Side-chain swaps in an antibody Fv designed against a Chlorellaceae YCII-related domain-containing protein

The starting design is an antibody Fv that sits across a helix and neighbouring strands of this YCII-related protein. Structures and outcomes alike are computational estimates, not measurements. Numbering is sequential along each chain shown.

Target, possibly a single domain: MQASAASGNTYHVLQYKFVPDMETKRAPVRQAHLDYLKNLADEKKLAMGGALVEPLDSSLLIFRNISKEEVEKIAVEDPYTKGDLVAEWTVRRYMRVVGDAE

Starting Fv: VH: EVQLVESGPALVKPTQTLTLTCSFSGFSVSTSDVYVSWIRQPPGKALEWLALIYLDPDSNYITYSSSLKTRLTISKDTSKSQVVLTMTNMDPVDTATYYCARIRDPGGISSRSLDLWGRGTLVTVSS VL: QPVLTQPPSASGTPGQRVTISCSGSSSNIRRFPVSWYQQVPGTAPKLLIYGNKYRASGVPDRFSGSKSATSASLAISGLQSEDEADYYCAARDVENVSVQVFGGGTKLTVL

A model of the two together, with the target as the first chain:
């Protein structure tokens, strides 16, 4: 039994790779996606979320203290994924070495 | 050597409980994203998934086939490098080769592919 | 059962190219990567392809996988007698994200 795990956060990174022409294609569902992410942030599950720009081709979402399986379900239910705007997504465990991601 | 080995009875009578053990070696369970799954294959038939357990010692994540979940229990003892499956109320239609297999998700692509299989163990259910 | 559908059999002669199809749906193949397994009669299955197109360690480059929309395909070029086996596609499904669901399998005969 190790007590040190109870004092540390766990993190997972969800990356989306978007379809071509994402800026135009996301328009009908973008607000639903932002609301989805806001709810996850309000629940303290999403620590940081955003898109990579120039070009707008990917997203990086950092989750804390939820399982990989929960992050995968979040990805599958995202309005962007349900709208076929995400060509690929990956989930990897992330070891935070530095930085305040609280 | 990385391997999985199934062990258990070759013959089970109807209504009995089947207990199968998957002994694994040559890979670490201390990192995330390693699962063990049980799959069966009746003679001459397709593969059928049964159960999955996450090997992370800090997790109790388990799933079962929905059609068989009332008959299945999966557990792990990572200190012994073992996963155990029990299946209650065996019937002749449960005659199959039972496999355990490892799941990893290289690169985070979330395929849940079965990258290492045991040799399988034939279980015959007969009077 | 409409999860993943494969033709029950396929055949070819040595040297030919053979493809095996796998038909799924928007709940599985469209959203999750496809894997392919080979099972030589009397042996355990072996991973051939994961992530739609990546070959597992030791798999010859004459095996290739691809996916389009809700369908996937395994191609075997330069067919050899040792390729005679059962082939299964598999993918995860949104209704149960923890596991792969298997196709019904395709028996490949090398004539």
């Amino acid at each position: 039994m190790q007590a040190s795990a109870a004092s540390g956060n766990t993190y997972h990174v969800l990356q989306y790779k978007f379809v071509p022409d994402m800026e135009t294609k996301r328009a009908p569902v973008r607000q639903a996606h932002l609301d989805y992410l806001k709810n996850l942030a309000d629940e303290k599950k999403l620590a940081m979320g955003g898109a990579l720009v120039e070009p707008l081709d990917s997203s990086l979402l950092i989750f804390r203290n939820i399982s990989k399986e929960e992050v995968e379900k979040i990805a599958v239910e995202d309005p962007y994924t349900k709208g076929d705007l995400v060509a690929e997504w990956t989930v990897r465990r992330y070891m935070r070495v530095v930085g305040d991601a609280e | 050597e990385v391997q999985l080995v199934e062990s258990g009875p070759a013959l089970v009578k109807p209504t009995q409980t089947l207990t199968l053990t998957c002994s694994f070696s040559g890979f670490s369970v201390s990192t995330s994203d390693v699962y063990v799954s049980w799959i069966r294959q009746p003679p001459g038939k397709a593969l059928e998934w049964l159960a999955l357990i996450y090997l992370d010692p800090d997790s109790n994540y388990i799933t079962y086939s929905s059609s068989l979940k009332t008959r299945l229990t999966i557990s792990k003892d990572t200190s012994k490098s073992q996963v155990v499956l029990t299946m209650t109320n065996m019937d002749p239609v449960d005659t199959a080769t039972y496999y355990c297999a490892r799941i990893r998700d290289p690169g985070g692509i979330s395929s849940r592919s079965l990258d290492l299989w045991g040799r399988g163990t034939l279980v015959t259910v007969s009077s | 059962q409409p999860v993943l559908t494969q033709p029950p059999s396929a055949s070819g002669t040595p040297g030919q190219r053979v493809t095996i199809s796998c038909s799924g749906s928007s709940s599985n193949i469209r959203r999750f990567p496809v894997s392919w397994y080979q099972q030589v009669p009397g042996t355990a299955p072996k991973l051939l392809i994961y992530g739609n197109k990546y070959r597992a360690s030791g798999v010859p480059d004459r095996f290739s996988g691809s996916k389009s929309a809700t369908s996937a395909s395994l191609a075997i070029s330069g067919l050899q007698s040792e390729d005679e086996a059962d082939y299964y596609c598999a993918a995860r499904d949104v209704e149960n994200v923890s596991v792969q669901v298997f196709g019904g399998g395709t028996k490949l005969t090398v004539l």

Heavy-chain loops meet the charged helical residues K68, E69 and E72 of the target and reach its strand residues W89, V91 and R93. Light-chain loops cover target V76 and W89 and form salt bridges with E72 and D84. Each candidate is built on and compared with the reference, the best design so far.

(1) Heavy-chain D33S/Y35I and light-chain F32S replace a salt bridge to target K68, a hydrogen bond to E69 and packing on V76 and W89, respectively. The candidate is likely a far poorer binder than the reference. No reliable pose emerges, perhaps because three separate attachments are removed together.

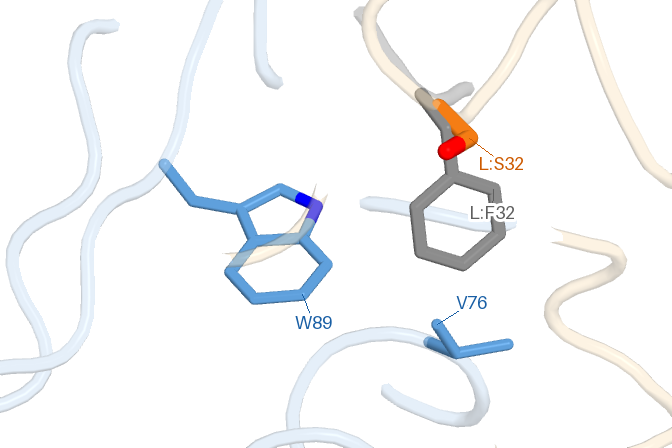
Light-chain F32S overlaid on the reference pose near target V76 and W89, with the old side chain gray, the new orange and the target blue. In every panel, a dashed line is a polar contact in that particular model; the discussion ignores those that don't recur across predictions.

(2) Heavy-chain R112E alters an arginine in CDR-H3 that bridges target E69 and E72, while light-chain F32M alters the ring on V76 and W89. With both in place, the binder is predicted to underperform the reference badly. Its placement is uncertain; repulsion between the new glutamate and the target's acidic pair is a plausible cause.

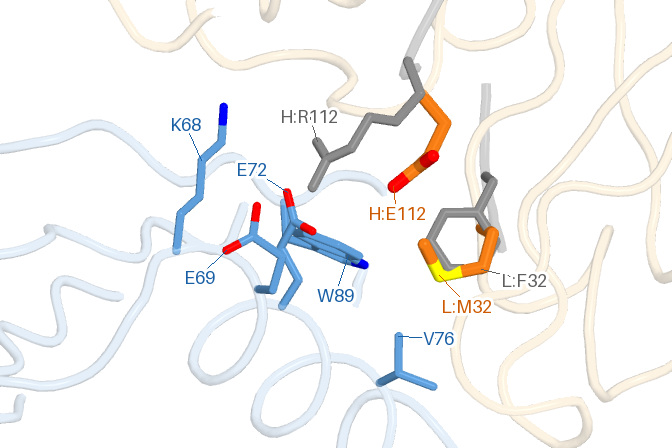
Heavy-chain R112E and light-chain F32M with target K68, E69, E72, V76 and W89.

(3) Heavy-chain S32D/D33W accompanies light-chain R31D. D33 pairs with target K68, whereas S32 only grazes R93, and R31 brushes V76, K82 and W89. The model suggests much lower affinity and gives no dependable pose. Trading a salt bridge for a bulky indole may contribute.

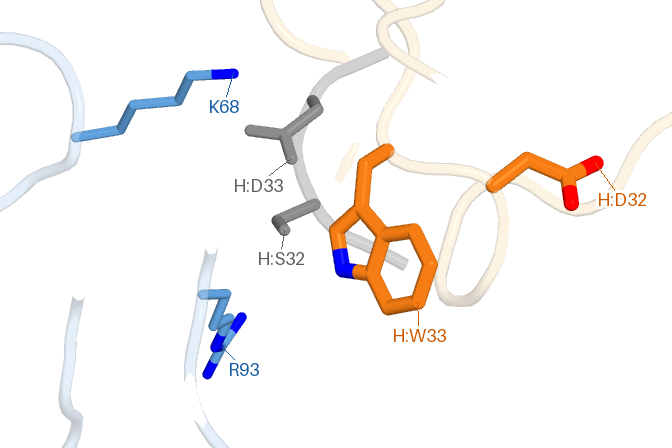
Heavy-chain S32D/D33W overlaid on the reference pose near target K68 and R93.

(4) In heavy-chain S32T/Y54V/S110L, the main contact residue is S110, which hydrogen-bonds to target E72 and rests on W89. S32 skims R93, and Y54 has no stable partner. Predicted binding stays about level, and the reference stands. L110 packs on target E72, W89 and V91, V54 grazes E69, and T32 makes no lasting contact. The added packing may offset the lost hydrogen bond and a lost salt bridge from heavy-chain R112 to target E69.

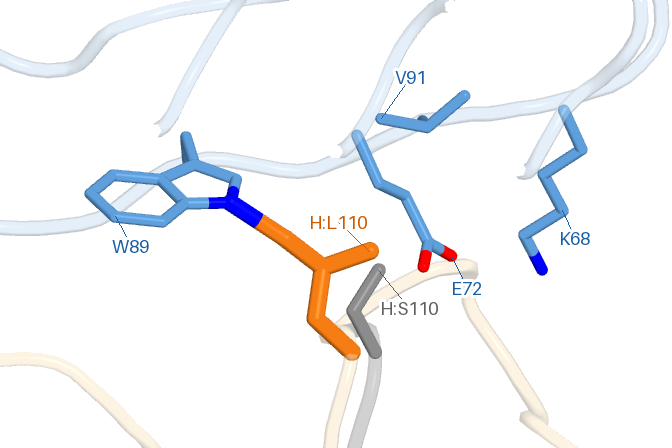
Heavy-chain S110L with target K68, E72, W89 and V91.

(5) Heavy-chain R112I and light-chain R92N replace arginines that both pair with target E72, the former also with E69. This is likely a much weaker binder than the reference. It has no settled pose, suggesting that these glutamates need a positive partner.

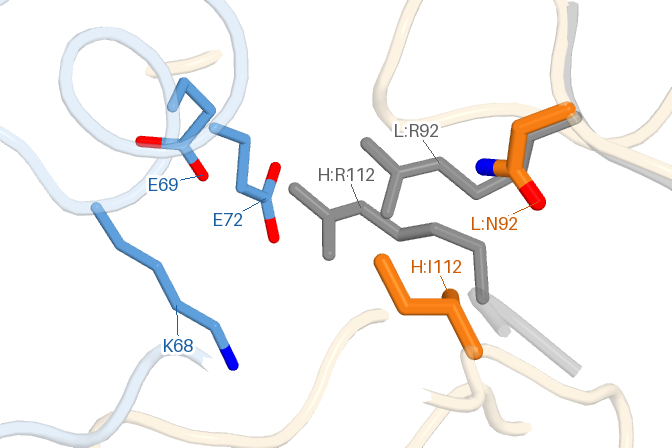
Heavy-chain R112I and light-chain R92N with target K68, E69 and E72.

(6) Light-chain F32L/V94A changes two residues lying against target V76, with F32 also on W89. So modified, the binder is predicted to outperform the reference by a wide margin and becomes the new reference. L32 keeps both contacts, while A94 only brushes V76. Light-chain Y54 gains a hydrogen bond to target E88, and heavy-chain S110 now packs on E72, although heavy-chain Y35 stops packing on E69. Smaller nonpolar side chains may let the Fv seat better, but neither swap is tested alone.

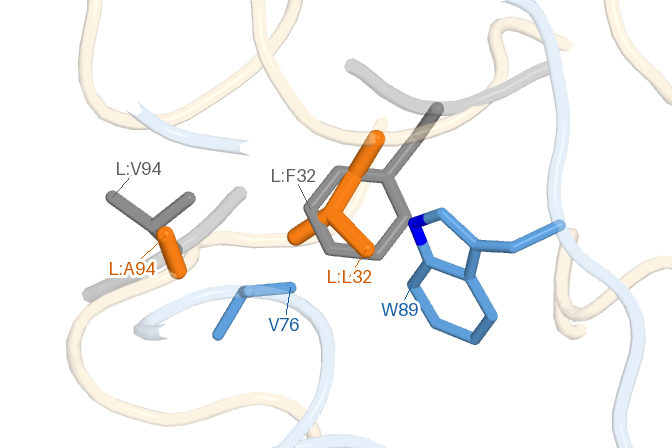
Light-chain F32L/V94A with target V76 and W89.

(7) Heavy-chain D105Q joins light-chain R30N/S98F. D105 pairs with target K68 close to the like-charged E72, R30 holds D84 and the K82 backbone, and S98 grazes E69. Modelled affinity falls sharply, with no trustworthy pose. Losing salt bridges on both chains probably outweighs any relief of repulsion.

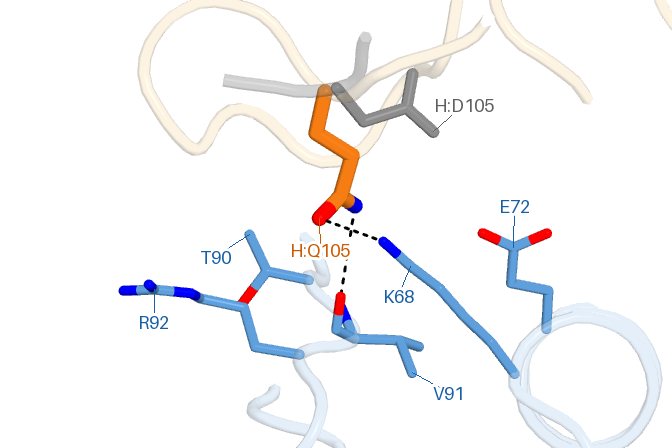
Heavy-chain D105Q with target K68, E72, T90, V91 and R92.

(8) Heavy-chain Y35K/D56N changes the hydrogen-bond partner of target E69 and the salt-bridge partner of R93. Predicted binding drops steeply, and the complex is poorly defined. Lysine could in principle pair with E69, but it may not substitute for the tyrosine's shape, and asparagine lacks the charge to match R93.

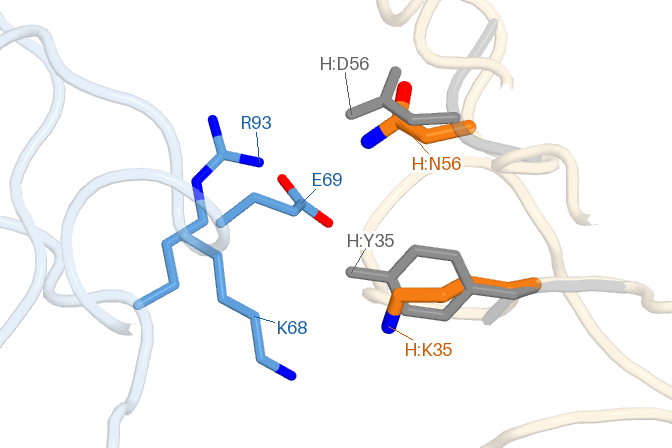
Heavy-chain Y35K/D56N overlaid on the reference pose near target K68, E69 and R93.

(9) Heavy-chain S110E and light-chain R31G/R92H affect two partners of target E72, S110 and R92, along with R31's marginal contacts around V76. The result is likely far inferior to the reference as a binder. No clear pose is found; adding an acid beside E72 while withdrawing an arginine probably upsets the charge balance.

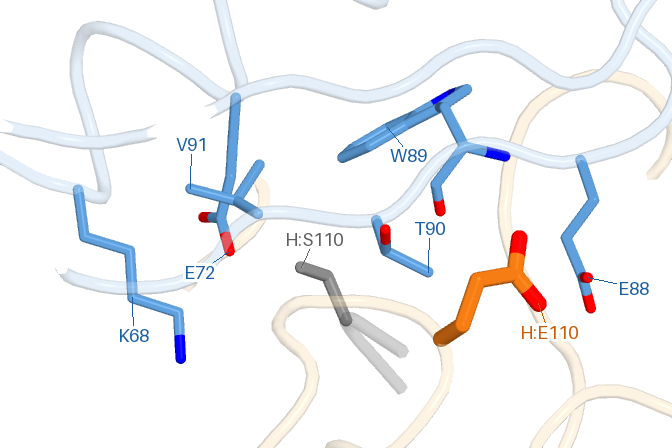
Heavy-chain S110E overlaid on the reference pose near target K68, E72, E88, W89, T90 and V91.

(10) Heavy-chain S59D/G107N and light-chain V99A involve peripheral positions, of which only G107 touches the target, lightly, at T90 and R92. With these swaps, the binder is expected to roughly match the reference, which is retained. N107 keeps the same faint contacts and A99 has no steady ones. D59 approaches the like-charged target E69 without evident net cost.

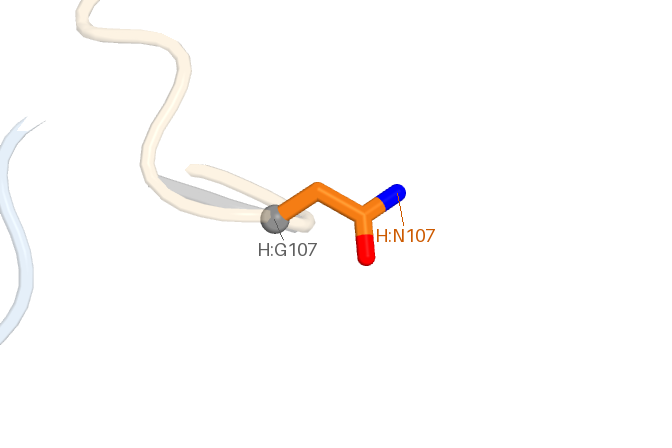
Heavy-chain G107N, with no target residue close enough to be drawn.

(11) Heavy-chain D105E/G108R lengthens the acid paired with target K68 and replaces a glycine whose backbone hydrogen-bonds to that of V91. The model suggests lower affinity than before. Both interactions disappear, leaving E105 grazing K68 and R108 grazing T90, and heavy-chain S110 stops packing on E72. New contacts from light-chain R31 to target K82 and light-chain A94 to K73 apparently do not compensate. CDR-H3 may need compact residues here.

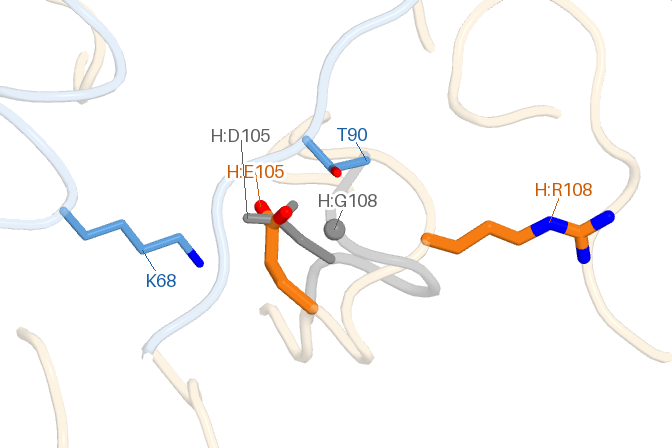
Heavy-chain D105E/G108R near target K68 and T90, with the reference overlaid on the candidate's pose.

(12) Heavy-chain Y61H/G108D and light-chain L32R alter packing on target E69, the backbone bond to V91 and packing on V76 and W89, respectively. Computed binding declines greatly, without a credible pose. A charge on the nonpolar patch and the loss of glycine's flexibility are both possible causes.

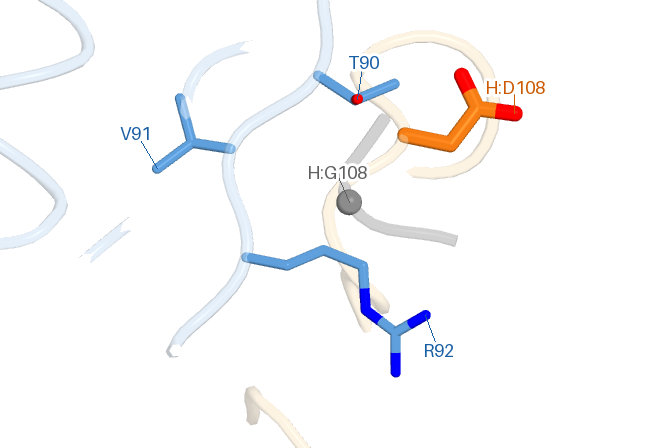
Heavy-chain G108D with target T90, V91 and R92.

(13) Heavy-chain G108P/R112W and light-chain L32Q change the residues holding target V91, the E69 and E72 pair, and the V76 and W89 patch. The candidate likely binds far less well than the reference, and its position is unresolved. Proline lacks a backbone NH, tryptophan lacks charge and glutamine is polar, so each could be responsible.

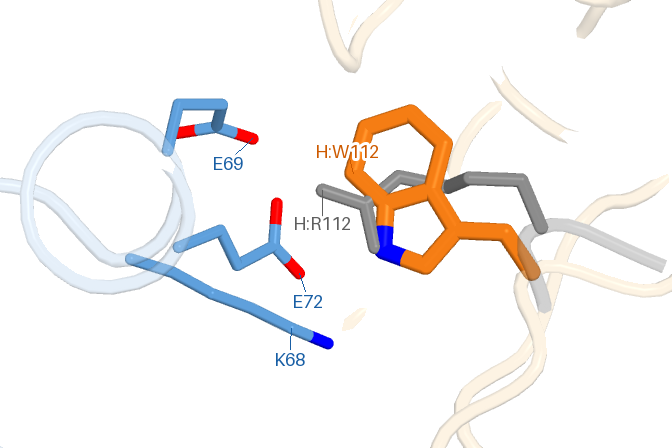
Heavy-chain R112W overlaid on the reference pose near target K68, E69 and E72.

(14) Heavy-chain Y35K again replaces a hydrogen-bond partner of target E69, now with light-chain A94Y at a site just touching V76. Carrying both, the binder is predicted to fall far short of the reference. No convincing pose results. Tyrosine may crowd the helix, though Y35K, shared with candidate 8, could be enough by itself.

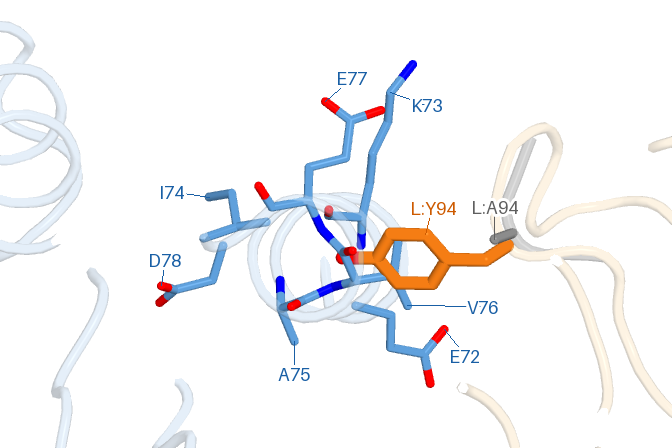
Light-chain A94Y overlaid on the reference pose near target residues E72 through D78.

(15) Heavy-chain V36I/G107N accompanies light-chain R31Y. V36 has no stable target contact, G107 skims T90 and R92, and R31 brushes V76, K82 and W89. The model suggests higher affinity, and this candidate becomes the reference. Y31 packs on target V76, T81 and K82, and light-chain E95 gains a backbone hydrogen bond to K73. Contacts at the two heavy-chain positions are unchanged, making the aromatic ring the likeliest contributor, though it is not tested alone.

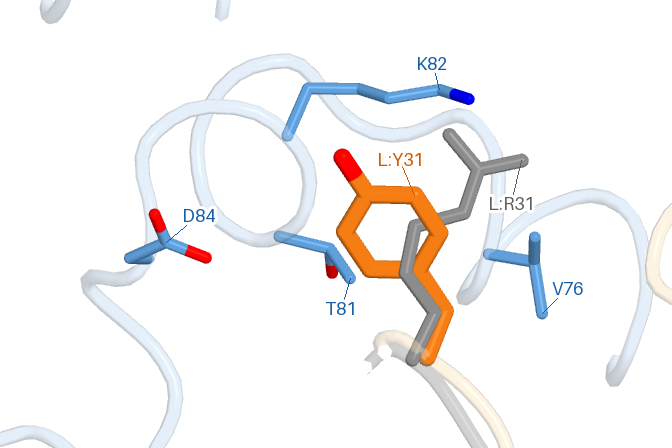
Light-chain R31Y with target V76, T81, K82 and D84.

The best design is candidate 15, which carries heavy-chain V36I/G107N and light-chain R31Y/F32L/V94A. It is predicted to bind far better than the starting Fv, with moderate confidence in the interface.

Final Fv: VH: EVQLVESGPALVKPTQTLTLTCSFSGFSVSTSDVYISWIRQPPGKALEWLALIYLDPDSNYITYSSSLKTRLTISKDTSKSQVVLTMTNMDPVDTATYYCARIRDPNGISSRSLDLWGRGTLVTVSS VL: QPVLTQPPSASGTPGQRVTISCSGSSSNIRYLPVSWYQQVPGTAPKLLIYGNKYRASGVPDRFSGSKSATSASLAISGLQSEDEADYYCAARDAENVSVQVFGGGTKLTVL

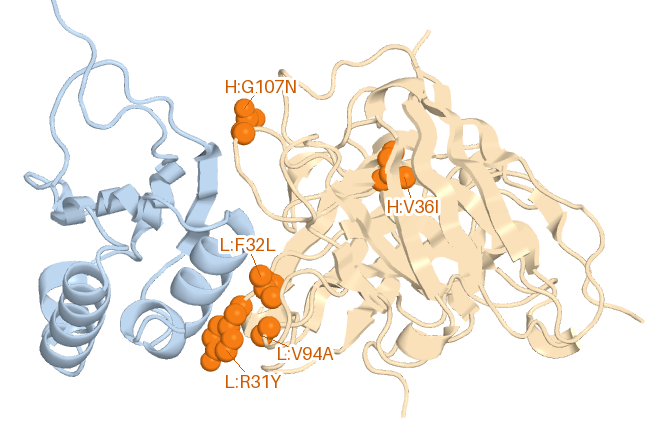
The final complex, with the target pale blue, the binder pale orange and side chains that differ from the start as orange spheres.

For this target, the predictions favor complementary charges beside a snug nonpolar patch, although every candidate combines swaps and single-position preferences remain inferences. Target E69 and E72 are best met by heavy-chain R112, with light-chain R92 and heavy-chain S110 at E72 and heavy-chain Y35 and Y61 at E69. Target K68 and R93 suit the short acids at heavy-chain 33, 105 and 56, and target D84 suits light-chain R30. Heavy-chain G108 preserves the backbone bond to target V91.

Around target V76, the favored light-chain combination is leucine at 32, also reaching W89, alanine at 94 and tyrosine at 31, extending to T81 and K82. The predictions argue against acids next to target E72, stripping salt bridges, replacing heavy-chain G108, and polar residues at light-chain 32 or bulk at light-chain 94.